Substitutions in a minibinder designed against a gamma carbonic anhydrase family protein

The target is a bacterial protein of the gamma carbonic anhydrase family.

Target sequence: MTTLYKFMDRAPSVHASAFIAPTACLVGDVRVKSDASIWFHTVIRADINTVSIGQSTNIQDGCLMHVTNNHPLVVGDRVTVGHGAILHGATIEADCLIGMGAIVLDGAMVGAHSVVAAGSIVAPGTQVPPGSLVMGVPGKVVREATSKDREMIDRGWQNYVGYRQSFRENLSALADE

Starting binder sequence: SGGDDAADDALIERFYQELQGFDPKTRDFSLAVIAAQYALLAAGVSPEKRTAFFDRILAPLDDDEIHRLATLLD

This is the structural model for those sequences.
Amino acid sequence: MTTLYKFMDRAPSVHASAFIAPTACLVGDVRVKSDASIWFHTVIRADINTVSIGQSTNIQDGCLMHVTNNHPLVVGDRVTVGHGAILHGATIEADCLIGMGAIVLDGAMVGAHSVVAAGSIVAPGTQVPPGSLVMGVPGKVVREATSKDREMIDRGWQNYVGYRQSFRENLSALADE
Amino acid sequence: SGGDDAADDALIERFYQELQGFDPKTRDFSLAVIAAQYALLAAGVSPEKRTAFFDRILAPLDDDEIHRLATLLD
């Protein structure tokens, strides 16, 4: 099964230390930095603009990531993007946690050290200051991130740097039959 | 139209009352809150009313309970 796809003159650029799950699908100008990990059934389609995935960032299982002509998708360093999140044309600065099932839309900016709560919808153009907790449908800043929130951010990406290496070393497909 | 507002307000109050039966320290509460927000969205309840609903849920919660809600911890 093929995981990396060129589209026209756009092709993925994946650092050698990254882990890309066999069932992930990366199309076009997807830039994956060192120690990052892209998990099972995640689709990243950088066909009409760029998608950038920062150092030590994890994009967990089943995420959908796309762009517009006017909005690239930028995910900074040490970010956790939880299972089943949808990121579309947004900027996520370093050291953020995007909760599972959250949706972050075109032109939204999530400032560094922030948490977007699980299941939240961050509307187009929303500007989230650094160190915020964003929650709800629609998403809004409900308070500053606490030390507990920040510890979870730190623990999350650190754990996935380790999981990245474990899967690079220990994952093997079972043969047909 | 005031009729749709009355139905929306009744639905909001029903969800709020149902949520009072949950322990806010549990994942079930967190999932029920998420489900309620999406149900209100699907019913066409305005963003302003959905925000007010969510603010009302958060108001009695402490920082640890909000952290659990945000992260779906047990």

Nothing here is measured in the laboratory, and every structure and outcome comes from computational prediction.

The first variant makes the substitution H67->W in helix 4 of the binder and is expected to reduce affinity. H67 lies against target K148 and M152 and hydrogen bonds to D149. The larger indole keeps M152 and reaches the hydrophobic target residues L97 and V115, but it leaves K148 and touches D149 without a hydrogen bond. Binder T71 also parts from target M152, while binder D63 trades packing on T146 for packing on R143. The added nonpolar surface apparently does not repay these losses here, and the starting design remains the running best.

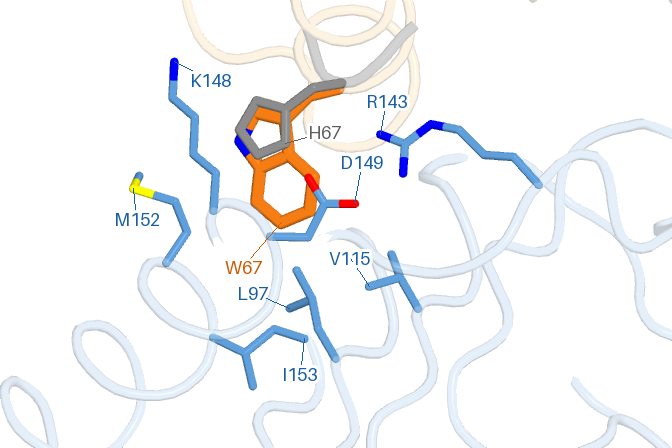
Binder H67->W with target L97, V115, K148, D149 and M152, showing the old side chain in gray, the new one in orange and target residues in blue. The close-ups each come from a single predicted structure, whose polar contacts are dashed; the text goes by what most predictions agree on, which may be fewer bonds.

Combining D55->L in helix 3 with L72->M in the binder's C-terminal loop is computed to be unfavorable. D55 forms a salt bridge with target K140, which leucine cannot replace, and L55 only grazes V142. L72 rests on target M100 and A118, whereas methionine retains A118 alone. Each substitution gives up a contact, so either could account for the decline.

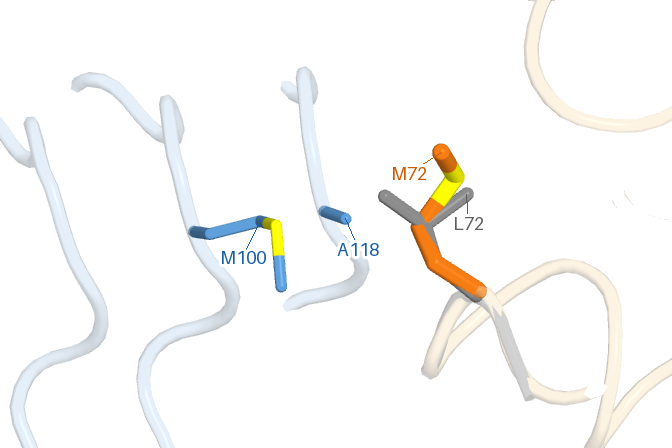
Binder L72->M with target M100 and A118.

L58->V, in helix 3, is predicted to destabilize the complex severely. Binder L58 packs against V142 on a target strand, but valine, one carbon shorter, makes no lasting contact with the target. A new backbone hydrogen bond between binder D63 and target R143 does not compensate. Hydrophobicity alone seems insufficient at this position, where the side chain must also be long enough to cross the gap.

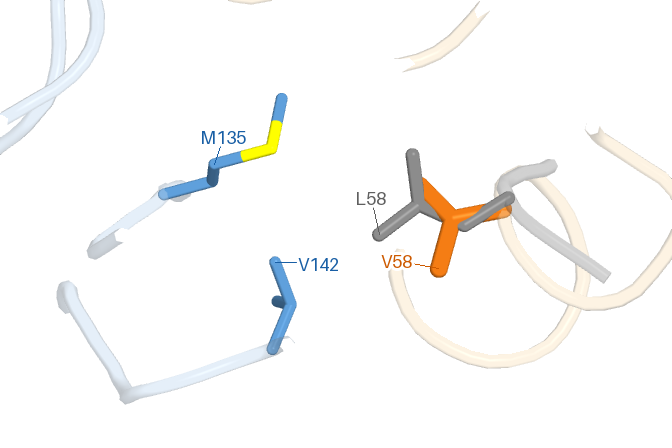
Binder L58->V with target M135 and V142.

A variant carrying Q37->H in helix 2 together with L72->M is expected to hurt badly. In the running best, binder Q37 lies on the target loop at G136 and V137 and hydrogen bonds to the V137 backbone, while L72 covers M100 and A118. The variant cannot be placed on the target with confidence, so its contacts are unknown. A rigid imidazole may fail to reach the backbone as glutamine does, but the two substitutions are not separated.

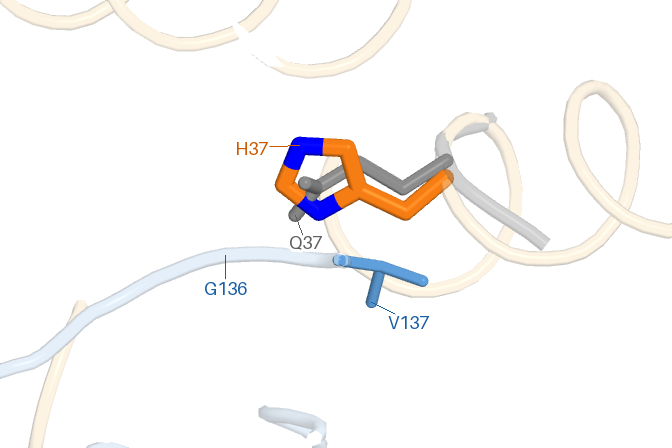
Binder Q37->H with target G136 and V137.

With R50->A in helix 3, affinity is expected to fall. The long binder arginine hydrogen bonds to the backbone of target V137, whereas alanine merely brushes V137 and P138. Binder Y38 and L41 gain packing on target G119 and V137, respectively, and binder D63 loses T146. The result suggests that a donor for this target loop is worth more than the extra packing nearby.

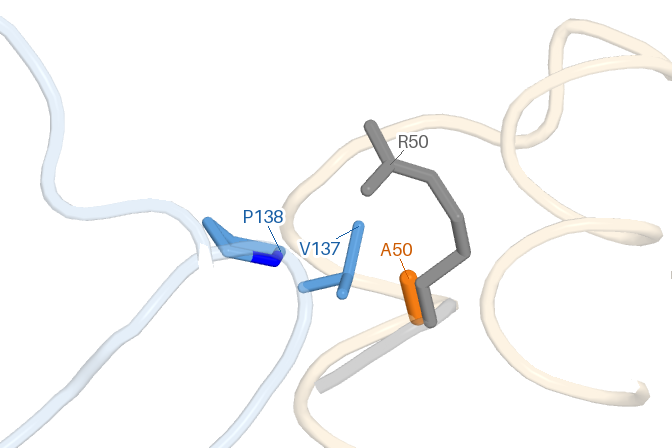
Binder R50->A with target V137 and P138.

D63->E in helix 4, paired with D74->P at the binder's C terminus, is computed to be unfavorable. D63 forms a salt bridge with target R143 and touches T146. Glutamate keeps the charge and the T146 contact but loses the salt bridge, perhaps because its extra methylene misplaces the carboxylate. Position 74 stays clear of the target as either residue. The lost ion pair is the visible explanation, although an effect of the proline cannot be excluded.

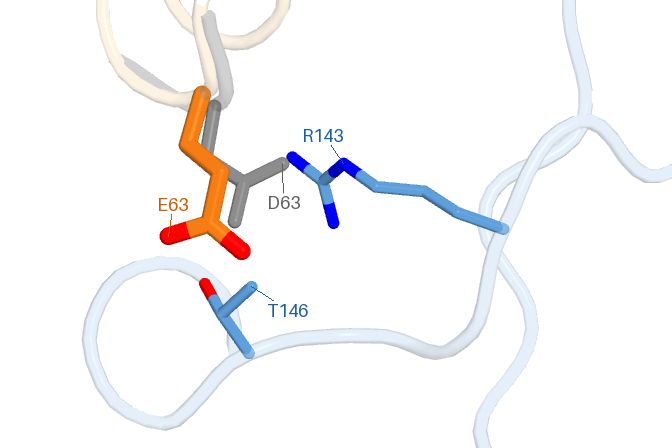
Binder D63->E with target R143 and T146.

The helix 3 substitution F54->L leaves predicted affinity about the same. Binder F54 covers target M135 and G136, and the smaller leucine keeps only M135. Packing around that methionine is redistributed, with binder L58 gaining it as I66 and A70 lose it, and binder D63 adds a backbone hydrogen bond to target R143. These changes appear to balance, so an aromatic ring seems dispensable here. The substitution is not carried forward from this variant.

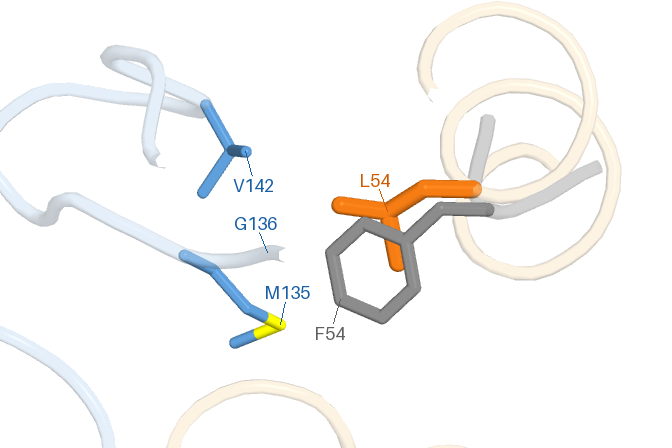
Binder F54->L with target M135, G136 and V142.

S30->A, in helix 2 of the binder, is expected to hurt. Neither serine nor alanine makes a persistent contact with the target, and the only difference at the interface is an added backbone hydrogen bond between binder D63 and target R143. The contacts do not explain this outcome.

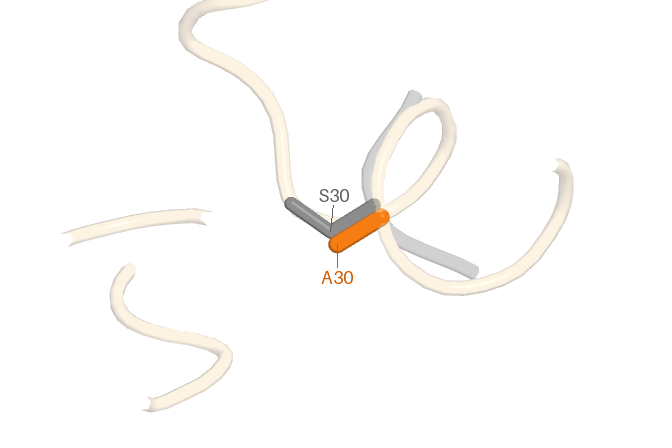
Binder S30->A, with no target residue near enough to be drawn.

Introducing F54->L and H67->W together is predicted to stabilize the complex. Binder L54 keeps target M135 and gives up G136. W67 exchanges the histidine's K148 contact and D149 hydrogen bond for packing on target L97, D149 and M152, this time without V115. Binder D63 both packs against target R143 and makes a backbone hydrogen bond to it. Binder L58 gains M135, I66 and A70 lose it, and Q37 loses G136.

Alone, the leucine is computed to be neutral and the tryptophan unfavorable, so the benefit belongs to the pair. One possible reading is that the smaller residue at 54 lets helices 3 and 4 settle into a position that better accommodates the indole. This variant becomes the running best, and both substitutions are carried forward.

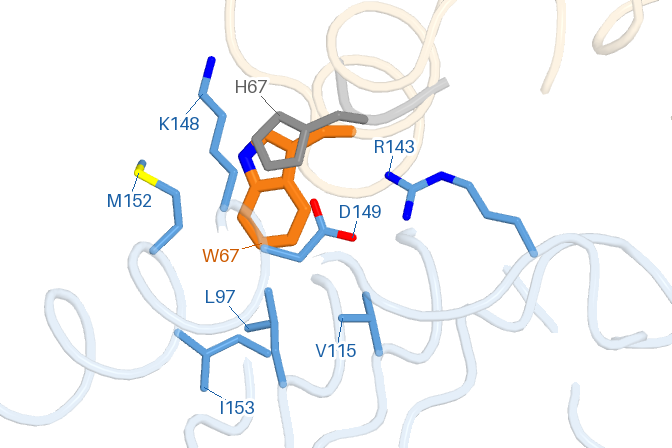
Binder H67->W, in the variant that also carries F54->L, with target L97, V115, R143, D149 and M152.

On this background, L41->V in helix 2 with I66->Y in helix 4 is expected to reduce affinity sharply. Binder L41 has only a glancing contact with target V137, while I66 now sits against L133 and R143. No reliable bound arrangement emerges for the variant. Tyrosine may be too bulky for the space beside these target strands, though valine, which favors helices less than leucine does, could also contribute.

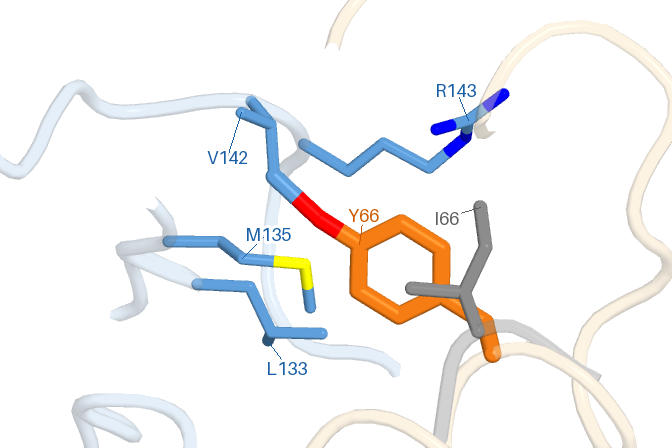
Binder I66->Y with target L133, M135, V142 and R143.

L58->S is computed to be strongly unfavorable. In the running best, binder L58 spans target M135 and V142, and the small, polar serine holds neither. Since valine also loses its hold at this position, the simplest inference is that leucine's reach is needed to cover this hydrophobic patch.

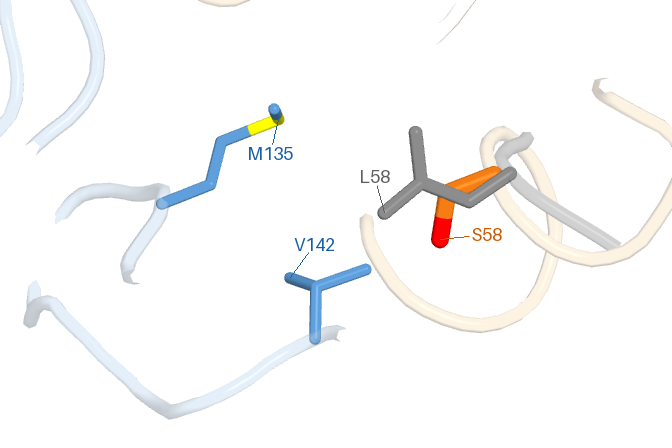
Binder L58->S with target M135 and V142.

Two substitutions in helix 2, I34->Y and Y38->H, are together predicted to destabilize the complex. Binder I34 just reaches target A118, and tyrosine adds only a faint contact with G119. Binder Y38 hydrogen bonds to the target G119 backbone and packs on I121 and V137, all of which the shorter histidine loses. Binder L72 also slips off target M100. The loss at position 38 is the likelier cause, although it is not tested alone.

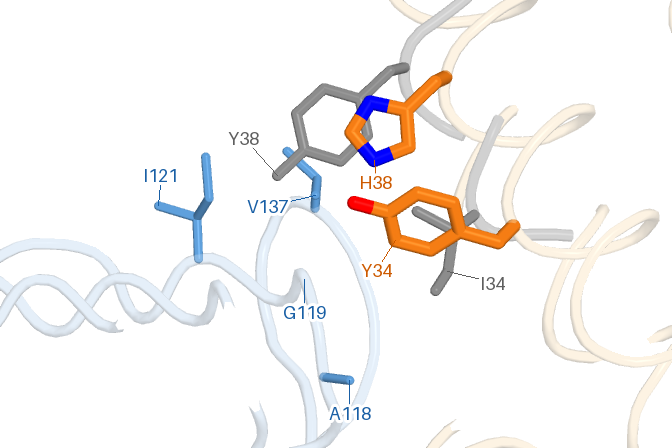
Binder Y38->H and I34->Y with target A118, G119, I121 and V137.

The combination of L58->A and W67->E is expected to hurt greatly. Binder L58 packs on target M135 and V142, and W67 on L97, D149 and M152, but the variant's position on the target is too uncertain to assign new contacts. Alanine shortens a side chain already sensitive to truncation. Glutamate removes the indole and may place a negative charge near target D149, so either substitution could be damaging.

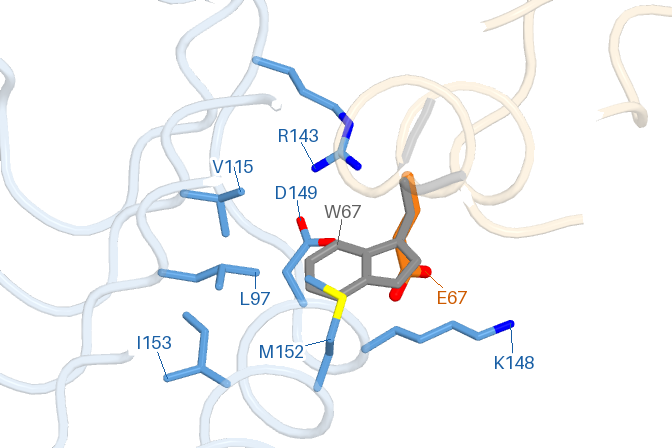
Binder W67->E with target L97, V115, K148, D149 and M152.

E18->R, in helix 1, is expected to have no appreciable effect on affinity. This binder position makes no sustained target contact with either side chain, which probably explains why a charge reversal is tolerated. The running best keeps E18.

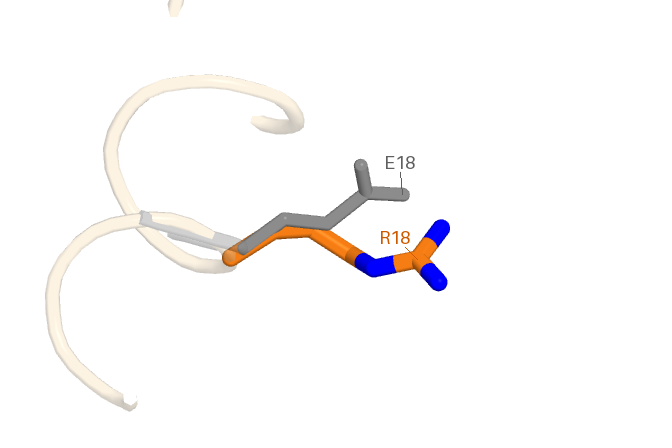
Binder E18->R, with no target residue near enough to be drawn.

Making D63->G and A70->K in helix 4 is predicted to destabilize the complex markedly. Binder D63 engages target R143 through a salt bridge, packing and a backbone hydrogen bond. Binder A70 fits against target A117 and L133, with its backbone hydrogen bonded to that of A118. The variant has no dependable docked structure. Glycine removes the carboxylate and may loosen the helix, while lysine brings a long, charged chain to a tight nonpolar site, and their shares cannot be told apart.

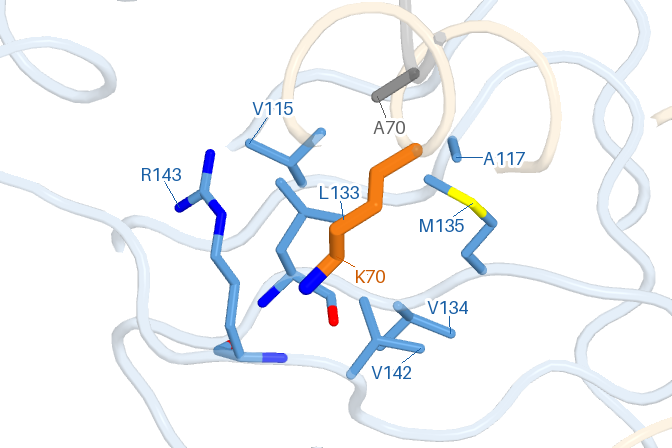
Binder A70->K, with the variant laid onto the running best's pose, among target V115, A117, L133, M135 and R143.

A70->L on its own is computed to be highly unfavorable. The binder again cannot be positioned confidently, so nothing can be said of what replaces the alanine's contacts with target A117, L133 and A118. Leucine is nonpolar and well suited to helices, which points to size as the problem. A backbone hydrogen bond requires the chains to approach closely, and a larger side chain, whether leucine or lysine, probably holds them apart.

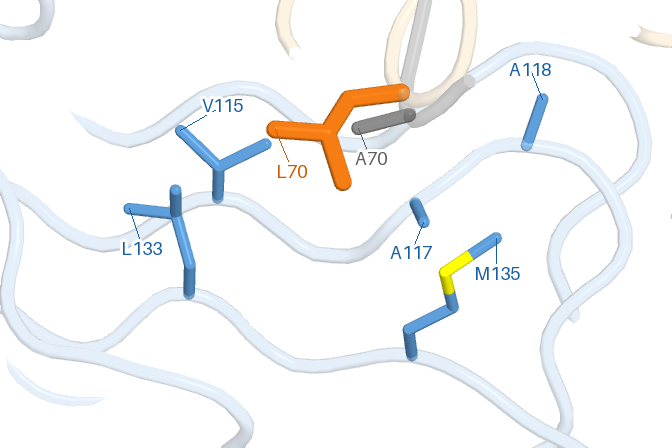
Binder A70->L with target V115, A117, A118, L133 and M135.

L73->E, in the binder's C-terminal loop, is expected to enhance affinity. L73 has no regular contact with the target, and glutamate only skims target M152, forming no salt bridge. The contacts therefore explain little, although a charged residue may suit an exposed position better than an unused hydrophobic one. The substitution is kept, and this variant becomes the running best.

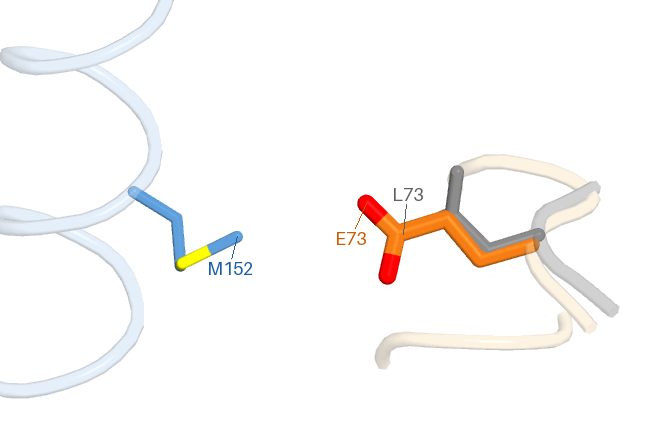
Binder L73->E with target M152.

The best design overall carries F54->L, H67->W and L73->E. Its interface is modelled with confidence, and its predicted binding is far better than that of the starting design.

Final binder sequence: SGGDDAADDALIERFYQELQGFDPKTRDFSLAVIAAQYALLAAGVSPEKRTAFLDRILAPLDDDEIWRLATLED

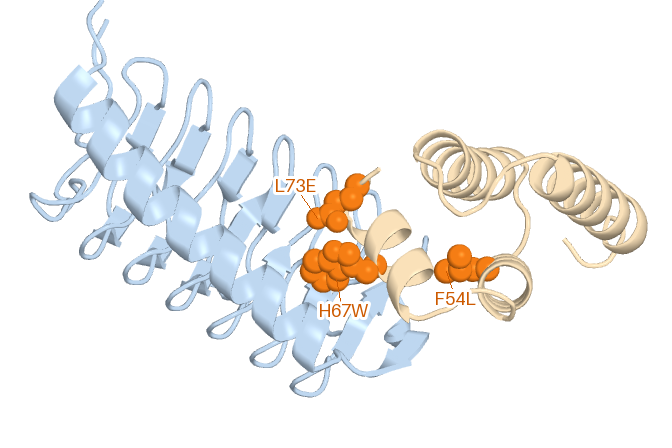
The whole final complex, with the target in pale blue, the binder in pale orange and the side chains that differ from the start as orange spheres.

The predictions favor a binder that covers the target's hydrophobic strand surface with closely fitted side chains. Binder L58 has the reach for target M135 and V142, with L54 and L69 also on M135 and I66 on L133 and R143. Position 70 is best left as alanine, which allows backbone pairing with target A118, and L72 covers M100 and A118. Tryptophan at 67 suits target L97 and M152, but is favored only in company with L54.

Around this core, the predictions favor long hydrogen bond donors for the target's loop backbone, with binder Q37 and R50 directed at V137 and Y38 at G119. Aspartates at binder positions 63 and 64 pair with target R143 and K148, and glutamate is preferred to leucine at 73. The clearest things to avoid are a shorter side chain at 58, a larger one at 70 and removal of the R50 side chain. The case for retaining Q37, Y38, D63, I66 and L72 is less direct, because each is changed only alongside another residue.